The target was a DUF2188 domain-containing protein from Bacillota, represented by a sequence that may be only one domain of it. Its site combined one face of a helix with an exposed β-strand and the loop that follows the strand.

The target's sequence: MAAQKTVYHVSKRDNDGREWKVFIQGSDKVIKLFSTQKEALSYASQLCDNKNDGSYVVLHGLDGKIRKF

The starting design, a 93-residue minibinder: QKLKNFLIPIYMTVKDEEDLKKKFDEMSKDFGEFAEIFRKMKELALKMFEKVRKKGPKDELKEKLKIGENIKLRVKAKLDDGNVTFMFYIKVQ

The predicted pose of the binder on its target:
């Protein structure tokens, strides 16, 4: 019961730096920045694979907003 | 090496078919690695747009599509004050 699943978020930054950020849901901290979506997704997916506990990645695209479903 | 364990939630409100196509084209720029998924999503969304406009404002149309072995698409569409709101969930496992 000690393991907790983590929801990672991948979204495009809206400035001129590195273009894709990875962060944890509920955190105010960007874990890592990447120049491509593919790199960011691969990184976040690997984090989920390492945890192997139902963790998953939410990918944002059009407007960077998190929406309830 | 294959990407897995991710979810792409997309919300889209459109006033007509032209608006739907425009918004899909804009969105597809952000998801270039998933172009085939978005092409299939667009096809389904166009069918759903036509159907949902024939329903009442309280009705919600729901569709599911499986793409290959590991991709599931769920879509909800609702008529909302003359517009159509889509909620797309793309799950990759």
């Amino acid at each position: 019961m000690a393991a907790q699943k983590t929801v990672y978020h991948v979204s495009k930054r809206d400035n001129d730096g590195r273009e894709w950020k990875v962060f944890i849901q509920g955190s105010d901290k960007v874990i890592k920045l990447f120049s491509t979506q593919k790199e960011a997704l691969s990184y976040a997916s690997q984090l989920c694979d390492n945890k192997n506990d139902g963790s998953y990645v939410v990918l944002h695209g059009l407007d960077g907003k998190i929406r309830k479903f | 090496q294959k990407l897995k364990n991710f979810l792409i939630p997309i919300y889209m409100t459109v006033k007509d078919e032209e608006d739907l196509k425009k918004k899909f084209d804009e969105m597809s720029k952000d998801f270039g690695e998933f172009a085939e998924i978005f092409r299939k999503m667009k096809e389904l969304a166009l069918k759903m747009f036509e159907k949902v406009r024939k329903k009442g404002p309280k009705d919600e149309l729901k569709e599911k599509l499986k793409i290959g072995e590991n991709i599931k698409l769920r879509v909800k569409a609702k008529l909302d004050d003359g517009n159509v709101t889509f909620m797309f969930y793309i799950k990759v496992q």

The binder's first strand paired with the target's strand at Val57 and Leu59, with the binder's first helix and the loop after it lying alongside. All structures and changes in binding described here were predicted by computation, and none was observed experimentally. Each step mutated the template, meaning the best design up to that point, and was compared with it.

With glutamate in place of Lys4, the binder was predicted to hold the target more loosely than the template did. The lysine, in the opening loop, had only grazed the target's Ser45 and Asp49, and the variant could not be placed reliably. A negative charge near Asp49 may have been repelled, and the lysine stayed.

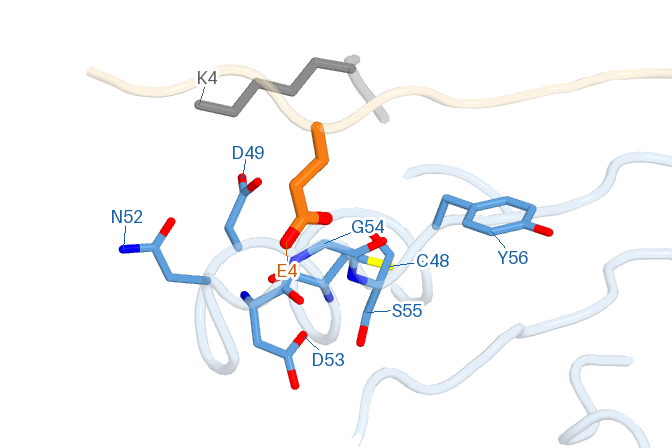
Glutamate (orange) in place of Lys4 (gray), laid onto the template's pose, with target residues including Asp49, Ser55 and Tyr56 in blue. Throughout, dashed lines are the polar contacts of just the one model drawn; the description keeps to bonds found in a majority of the models.

With tyrosine in place of Leu3, the binder likely ranked above the template in predicted binding. Like the leucine, this loop residue rested on Leu41 of the target's helix, and the binder's Phe6 now reached the target's Ser45. A broad ring with a polar tip plausibly suited a surface that mixes leucine and serines. The variant became the template.

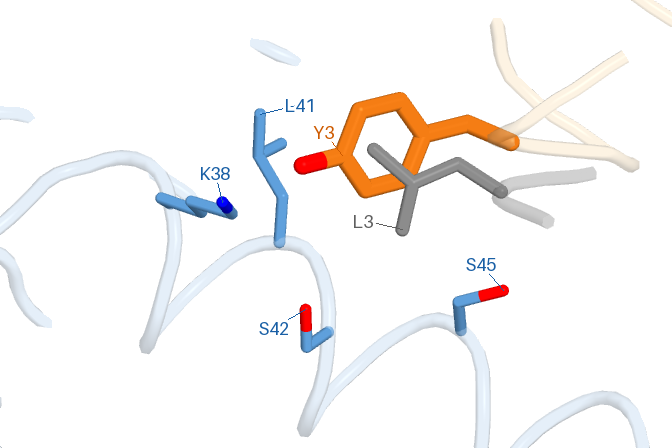
Tyrosine in place of Leu3, beside the target's Lys38, Leu41, Ser42 and Ser45.

The modeled complex suggested that aspartate in place of Glu26 left binding about the same. Neither acid, on the binder's first helix, made lasting contact with the target, so shortening the side chain had little to disturb. The template was unchanged.

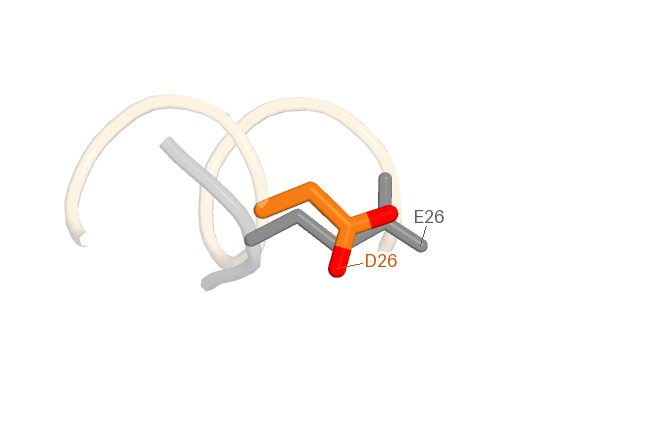
Aspartate in place of Glu26, with no target residue near enough to draw.

After threonine was put in place of Leu7, the computed hold on the target was far looser, and no dependable pose emerged. The leucine had lain in the middle of the paired strand, its backbone hydrogen-bonded to the target's Val57 and Leu59 and its side chain against Tyr56 and Val58. Threonine suits strands, but was probably too short and polar to cover that patch. Leu7 stayed.

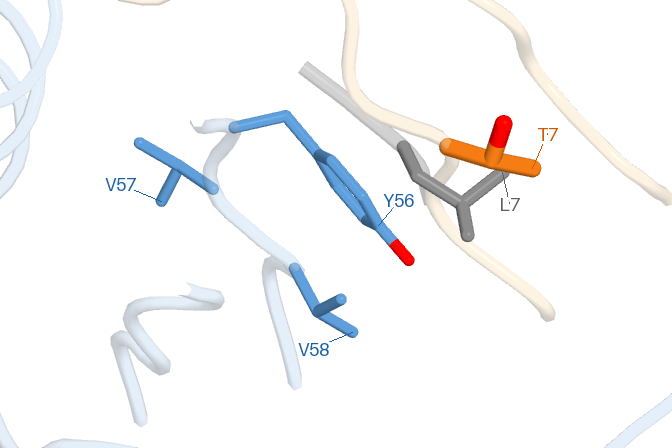
Threonine in place of Leu7, laid onto the template's pose by the target's Tyr56, Val57 and Val58.

Leucine in place of Phe34 likely put the binder far below the template in predicted binding. From the loop after the first helix, the ring had touched both Leu41 on the target's helix and Leu59 on its strand. The variant's placement was uncertain, but a smaller side chain may have failed to span that gap. It was discarded.

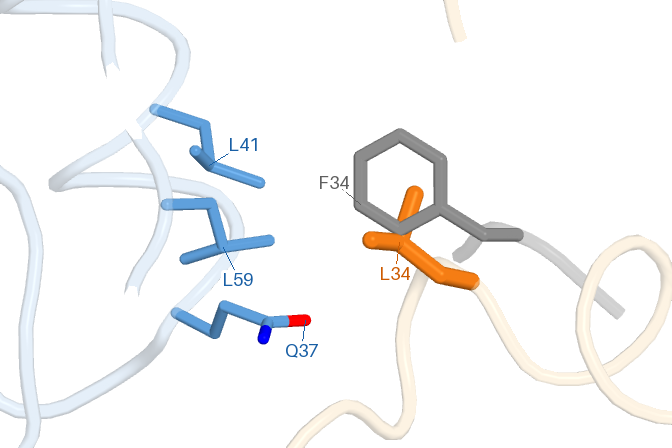
Leucine in place of Phe34, near the target's Gln37, Leu41 and Leu59.

The next step combined valine in place of Ile8, asparagine in place of Tyr11 and tyrosine in place of Phe34, and the model suggested much looser binding, without a reliable pose. Ile8 and Phe34 had both met the target's Leu59, while Tyr11, farther along the first strand, had lain against its Arg67 and Phe69. Lost nonpolar surface or a hydroxyl forced among leucines could each have been costly, and the effects could not be separated. None was kept.

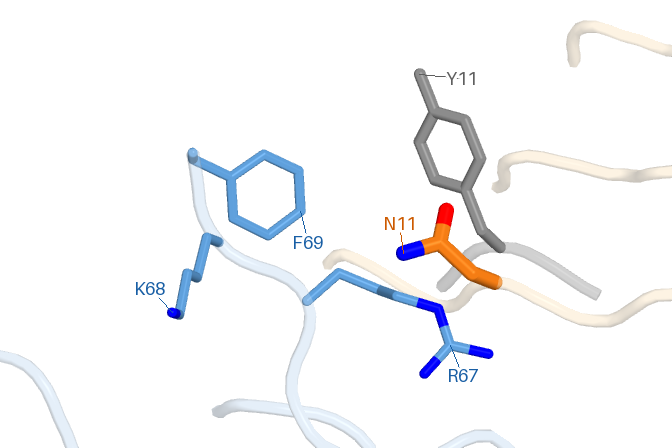
Asparagine in place of Tyr11, near the target's Arg67, Lys68 and Phe69.

With lysine in place of Ile8, the binder was expected to hold on far more loosely, and it could not be positioned with any certainty. The isoleucine had given the target's Leu59 a nonpolar partner within the strand pairing, where a charged group would probably be costly to bury. The template stood.

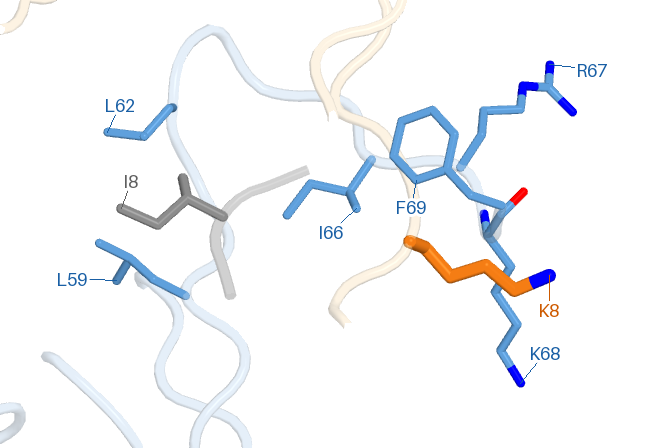
Lysine in place of Ile8, laid onto the template's pose near the target's Leu59, Leu62 and Ile66.

With phenylalanine in place of Asn5 and leucines in place of Ile8 and Ile10, the binder likely fell far below the template in computed binding, with no trustworthy pose. On the target, Asn5 had touched Tyr56 and bonded through its backbone to Val57, Ile8 had met Leu59, and Ile10 had only brushed Phe69. The ring may have crowded the pairing, or the loss of β-branched residues may have weakened the strand. All were dropped.

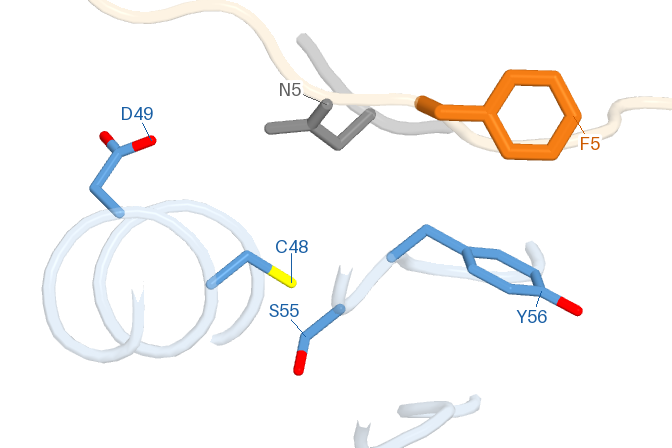
Phenylalanine in place of Asn5, near the target's Cys48, Asp49, Ser55 and Tyr56.

The modeled complex suggested that aspartate in place of Pro9 tightened binding. The proline had sat against the target's Val58, Ile66 and Phe69, whereas the aspartate formed backbone hydrogen bonds with its Leu59 and Gly61. Proline has no amide hydrogen to donate, so replacing it probably let the strand pairing run farther. The binder's Tyr3 took over from Phe6 at the target's Ser45, while its Met12 and Asp30 reached the target's Leu62 and Trp20, respectively. This variant became the template.

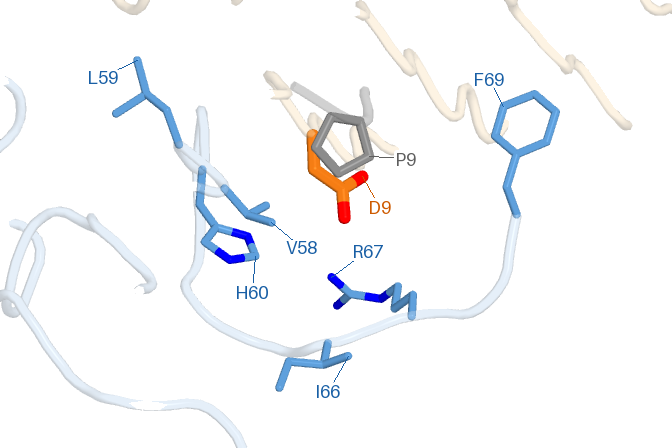
Aspartate in place of Pro9, near the target's Val58, Leu59, His60 and Arg67.

Threonine in place of Leu7, tried on this new template, was again predicted to hold far more loosely and gave no dependable pose. The longer pairing apparently could not make up for losing leucine's cover of the target's Tyr56 and Val58. The leucine remained.

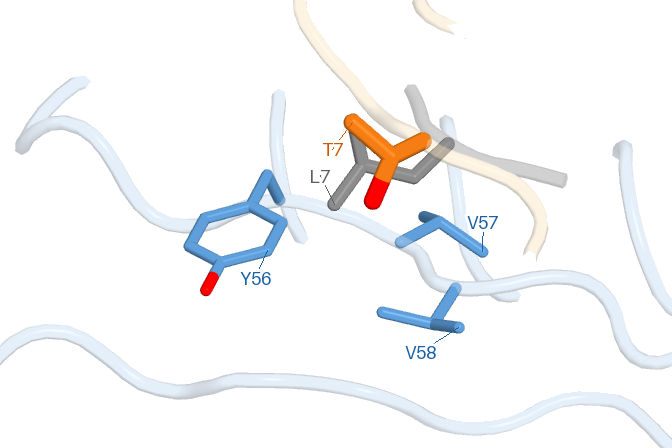
Threonine in place of Leu7, overlaid on the template's pose beside the target's Tyr56, Val57 and Val58.

With valine in place of Phe6, tyrosine in place of Met27 and glutamine in place of Asp30, the binder likely ranked far above the template in predicted binding. Val6, on the first strand, kept contact with the target's Leu41 but not Val57. On the first helix, Tyr27 lay against the target's Gly61 and Leu62, as the methionine had, and added a hydrogen bond to the Leu62 backbone. Gln30 gave up the aspartate's salt bridge to the target's Lys12 and its contact with Trp20, settling on Leu62 instead.

The binder's Glu26 and Phe31 also closed on Leu62, while its Met12, Phe31 and Arg74 lost touch with the target's Leu62, Gly61 and Phe69, respectively. A snugger fit around the target's loop may explain the gain, though this step could not apportion the credit. All three mutations were carried forward.

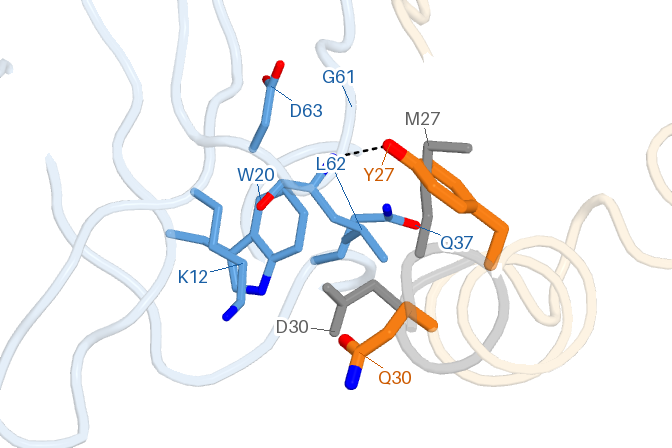
Glutamine in place of Asp30 and tyrosine in place of Met27, near the target's Lys12, Trp20, Gly61 and Leu62.

The model suggested that leucine in place of Met41 made no real difference to binding. This position on the binder's second helix had no persistent contact with the target in either form, and the methionine was retained.

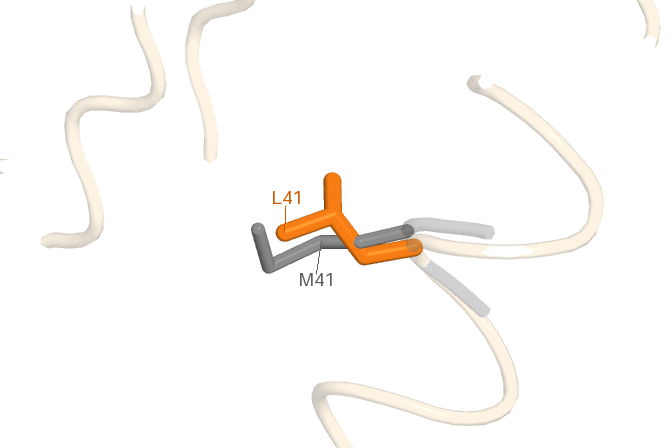
Leucine in place of the binder's Met41, with no target residue within drawing range.

With leucine in place of Met87, the binder was predicted to hold on about as tightly as the template. The leucine, on the fourth strand, reached the target's Arg67 and Phe69, where the template's methionine had no regular contact. Added contact at this margin apparently counted for little, and the mutation was not adopted.

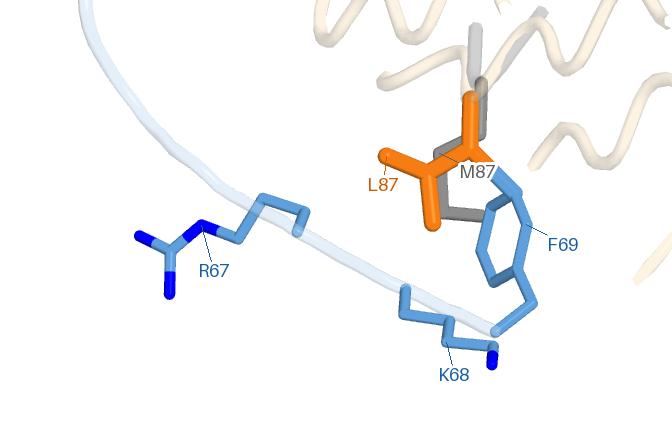
Leucine in place of Met87, beside the target's Arg67, Lys68 and Phe69.

Threonine in place of Leu7, leucine in place of Phe31 and glycine in place of Ala45 together likely put the binder far below the template in modeled binding. Thr7 kept the backbone bonds but lost the target's Tyr56. Leu31, in the loop after the first helix, kept the target's Gln37 and Leu59 but lost Leu62, and position 45 on the binder's second helix stayed clear of the target. A new salt bridge from the binder's Glu33 to the target's Lys38 did not compensate. Given its earlier results, Thr7 probably contributed to the loss. The template stood.

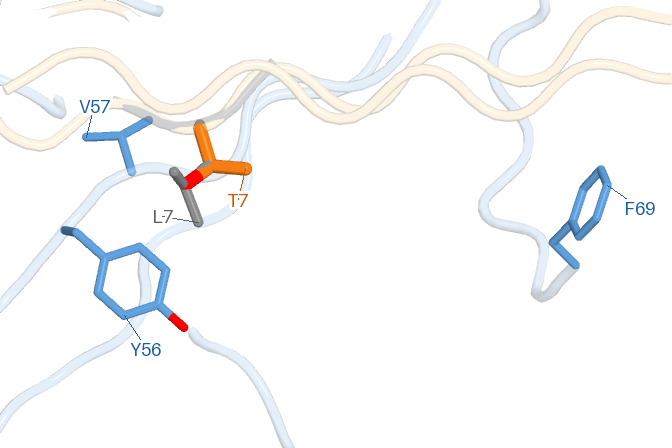
Threonine in place of Leu7, near the target's Tyr56, Val57 and Phe69.

The modeled complex suggested that arginine in place of Lys22, aspartate in place of Glu26 and arginine in place of Lys76 together left binding much as it was. Each preserved charge. Asp26 touched the target's Leu62 as the glutamate had, and the other positions, on the first helix and third strand, stayed off the interface. None was adopted.

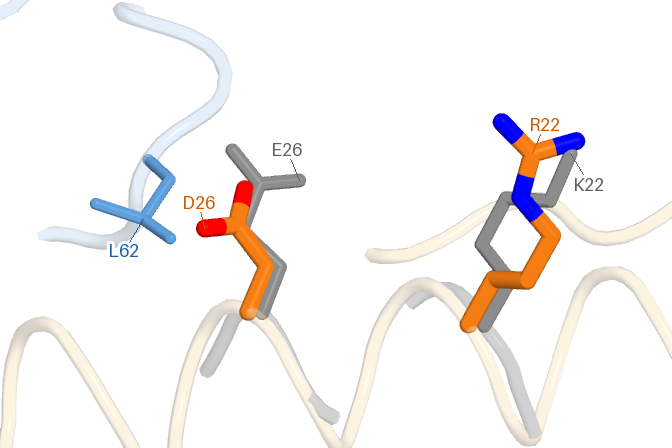
Aspartate in place of Glu26 and arginine in place of Lys22, with the target's Leu62.

With serine in place of Lys4, isoleucine in place of Asp9 and arginine in place of Lys76, the predicted hold was far looser. Ser4 still grazed the target's Ser45 but no longer Asp49. Ile9 kept the backbone bonds and added contact with the target's Val58, and Arg76 reached its Phe69. These contacts did not explain so large a loss. Because Arg76 had been tolerated in the previous combination, suspicion fell on positions 4 and 9, and the variant was set aside.

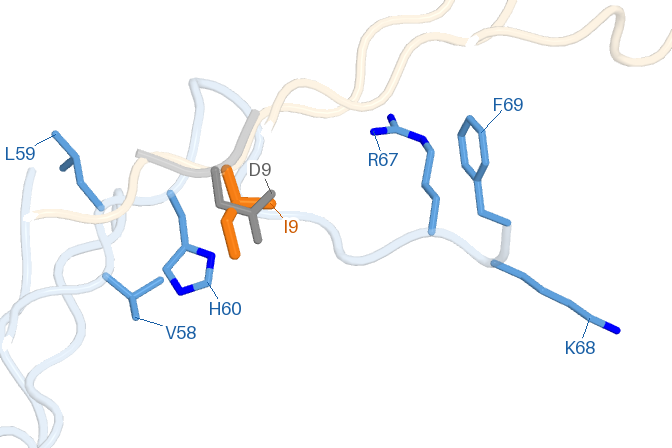
Isoleucine in place of Asp9, near the target's Val58, Leu59, His60 and Arg67.

With threonine in place of Leu7, isoleucine in place of Asp9 and serine in place of Leu65, the binder likely ranked far below the template in computed binding. The pose shifted, and the strand appeared to slip. Ile9 now bonded to the target's Val57 and Leu59, as Leu7 had, while Thr7 kept only Val57 as a backbone partner. The binder's residues 8, 10 and 11 found new contacts, but its Tyr3 left the target's helix and its Asn5 left Tyr56. Position 65, on the second strand, was off the interface throughout. Moving the large nonpolar side chain from position 7 to 9 may have favored this other register. The template was kept.

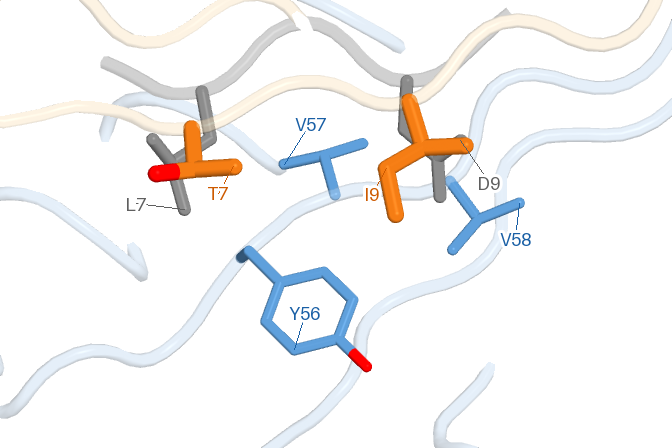
Isoleucine in place of Asp9 and threonine in place of Leu7, with the old binder laid onto the new pose by the target's Tyr56, Val57 and Val58.

The model suggested that phenylalanine in place of Tyr27 greatly loosened binding. Removing just the hydroxyl abolished the hydrogen bond to the backbone of the target's Leu62. The ring still met Gly61, but it lost contact with Leu62, as did the binder's Glu26 and Phe31. The bond therefore seemed to hold the target's loop against the whole cluster, and Tyr27 stayed.

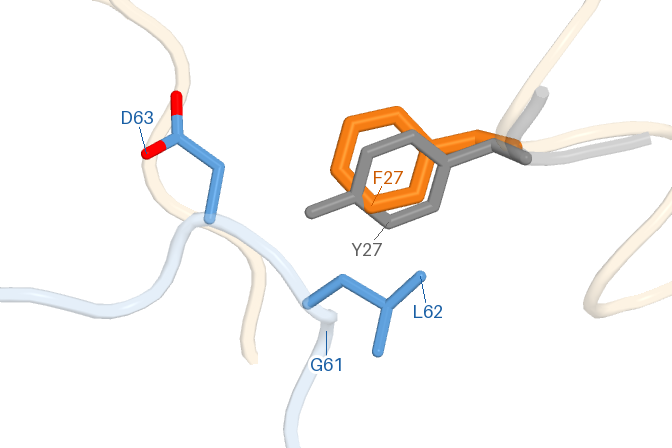
Phenylalanine in place of Tyr27, beside the target's Gly61, Leu62 and Asp63.

After leucine was put in place of Phe31, the binder was predicted to hold on more loosely than the template. The ring had spanned the target's Gln37, Leu59 and Leu62, whereas leucine reached only Gln37, probably lacking the breadth to link helix, strand and loop. The phenylalanine was retained.

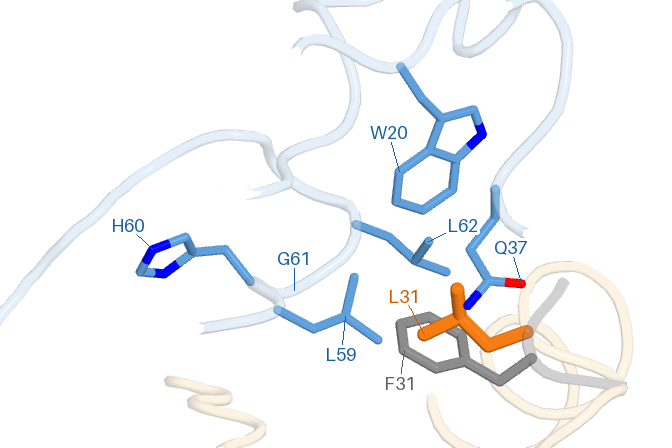
Leucine in place of Phe31, near the target's Trp20, Gln37, Leu59 and Leu62.

The best design overall was thus the template carrying Tyr3, Val6, Asp9, Tyr27 and Gln30. It was predicted to bind far better than the starting design, with a confidently modeled interface in which Tyr3 also hydrogen-bonded to the target's Ser42.

Its sequence: QKYKNVLIDIYMTVKDEEDLKKKFDEYSKQFGEFAEIFRKMKELALKMFEKVRKKGPKDELKEKLKIGENIKLRVKAKLDDGNVTFMFYIKVQ

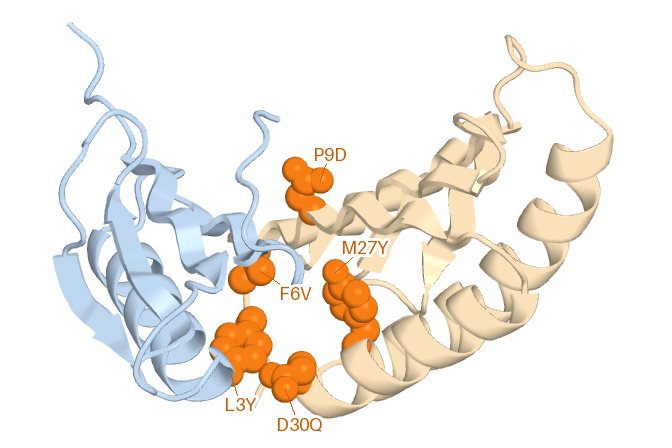
The whole final complex, with the target in pale blue, the binder in pale orange and side chains that differ from the start as orange spheres.

For this target, the predictions favored a binder strand paired along the target's Val57, Leu59 and Gly61, with leucine at position 7 covering Tyr56, isoleucine at 8 against Leu59, and aspartate over proline at 9. They also favored aromatic side chains around that strand: tyrosine at 3 on the target's helix, phenylalanines at 31 and 34 over its Leu59, and especially tyrosine at 27, with its hydroxyl bonded to the Leu62 backbone. Val6 and Gln30 belonged to the best design but were never tested alone.

The predictions disfavored an acid at position 4, threonine at 7, lysine at 8, loss of the hydroxyl at 27, and leucine at 31 or 34. Isoleucine at 9 was suspect, though seen only in combinations. Conservative changes at binder positions 22, 26, 41, 76 and 87 made little computed difference, even when they added contact.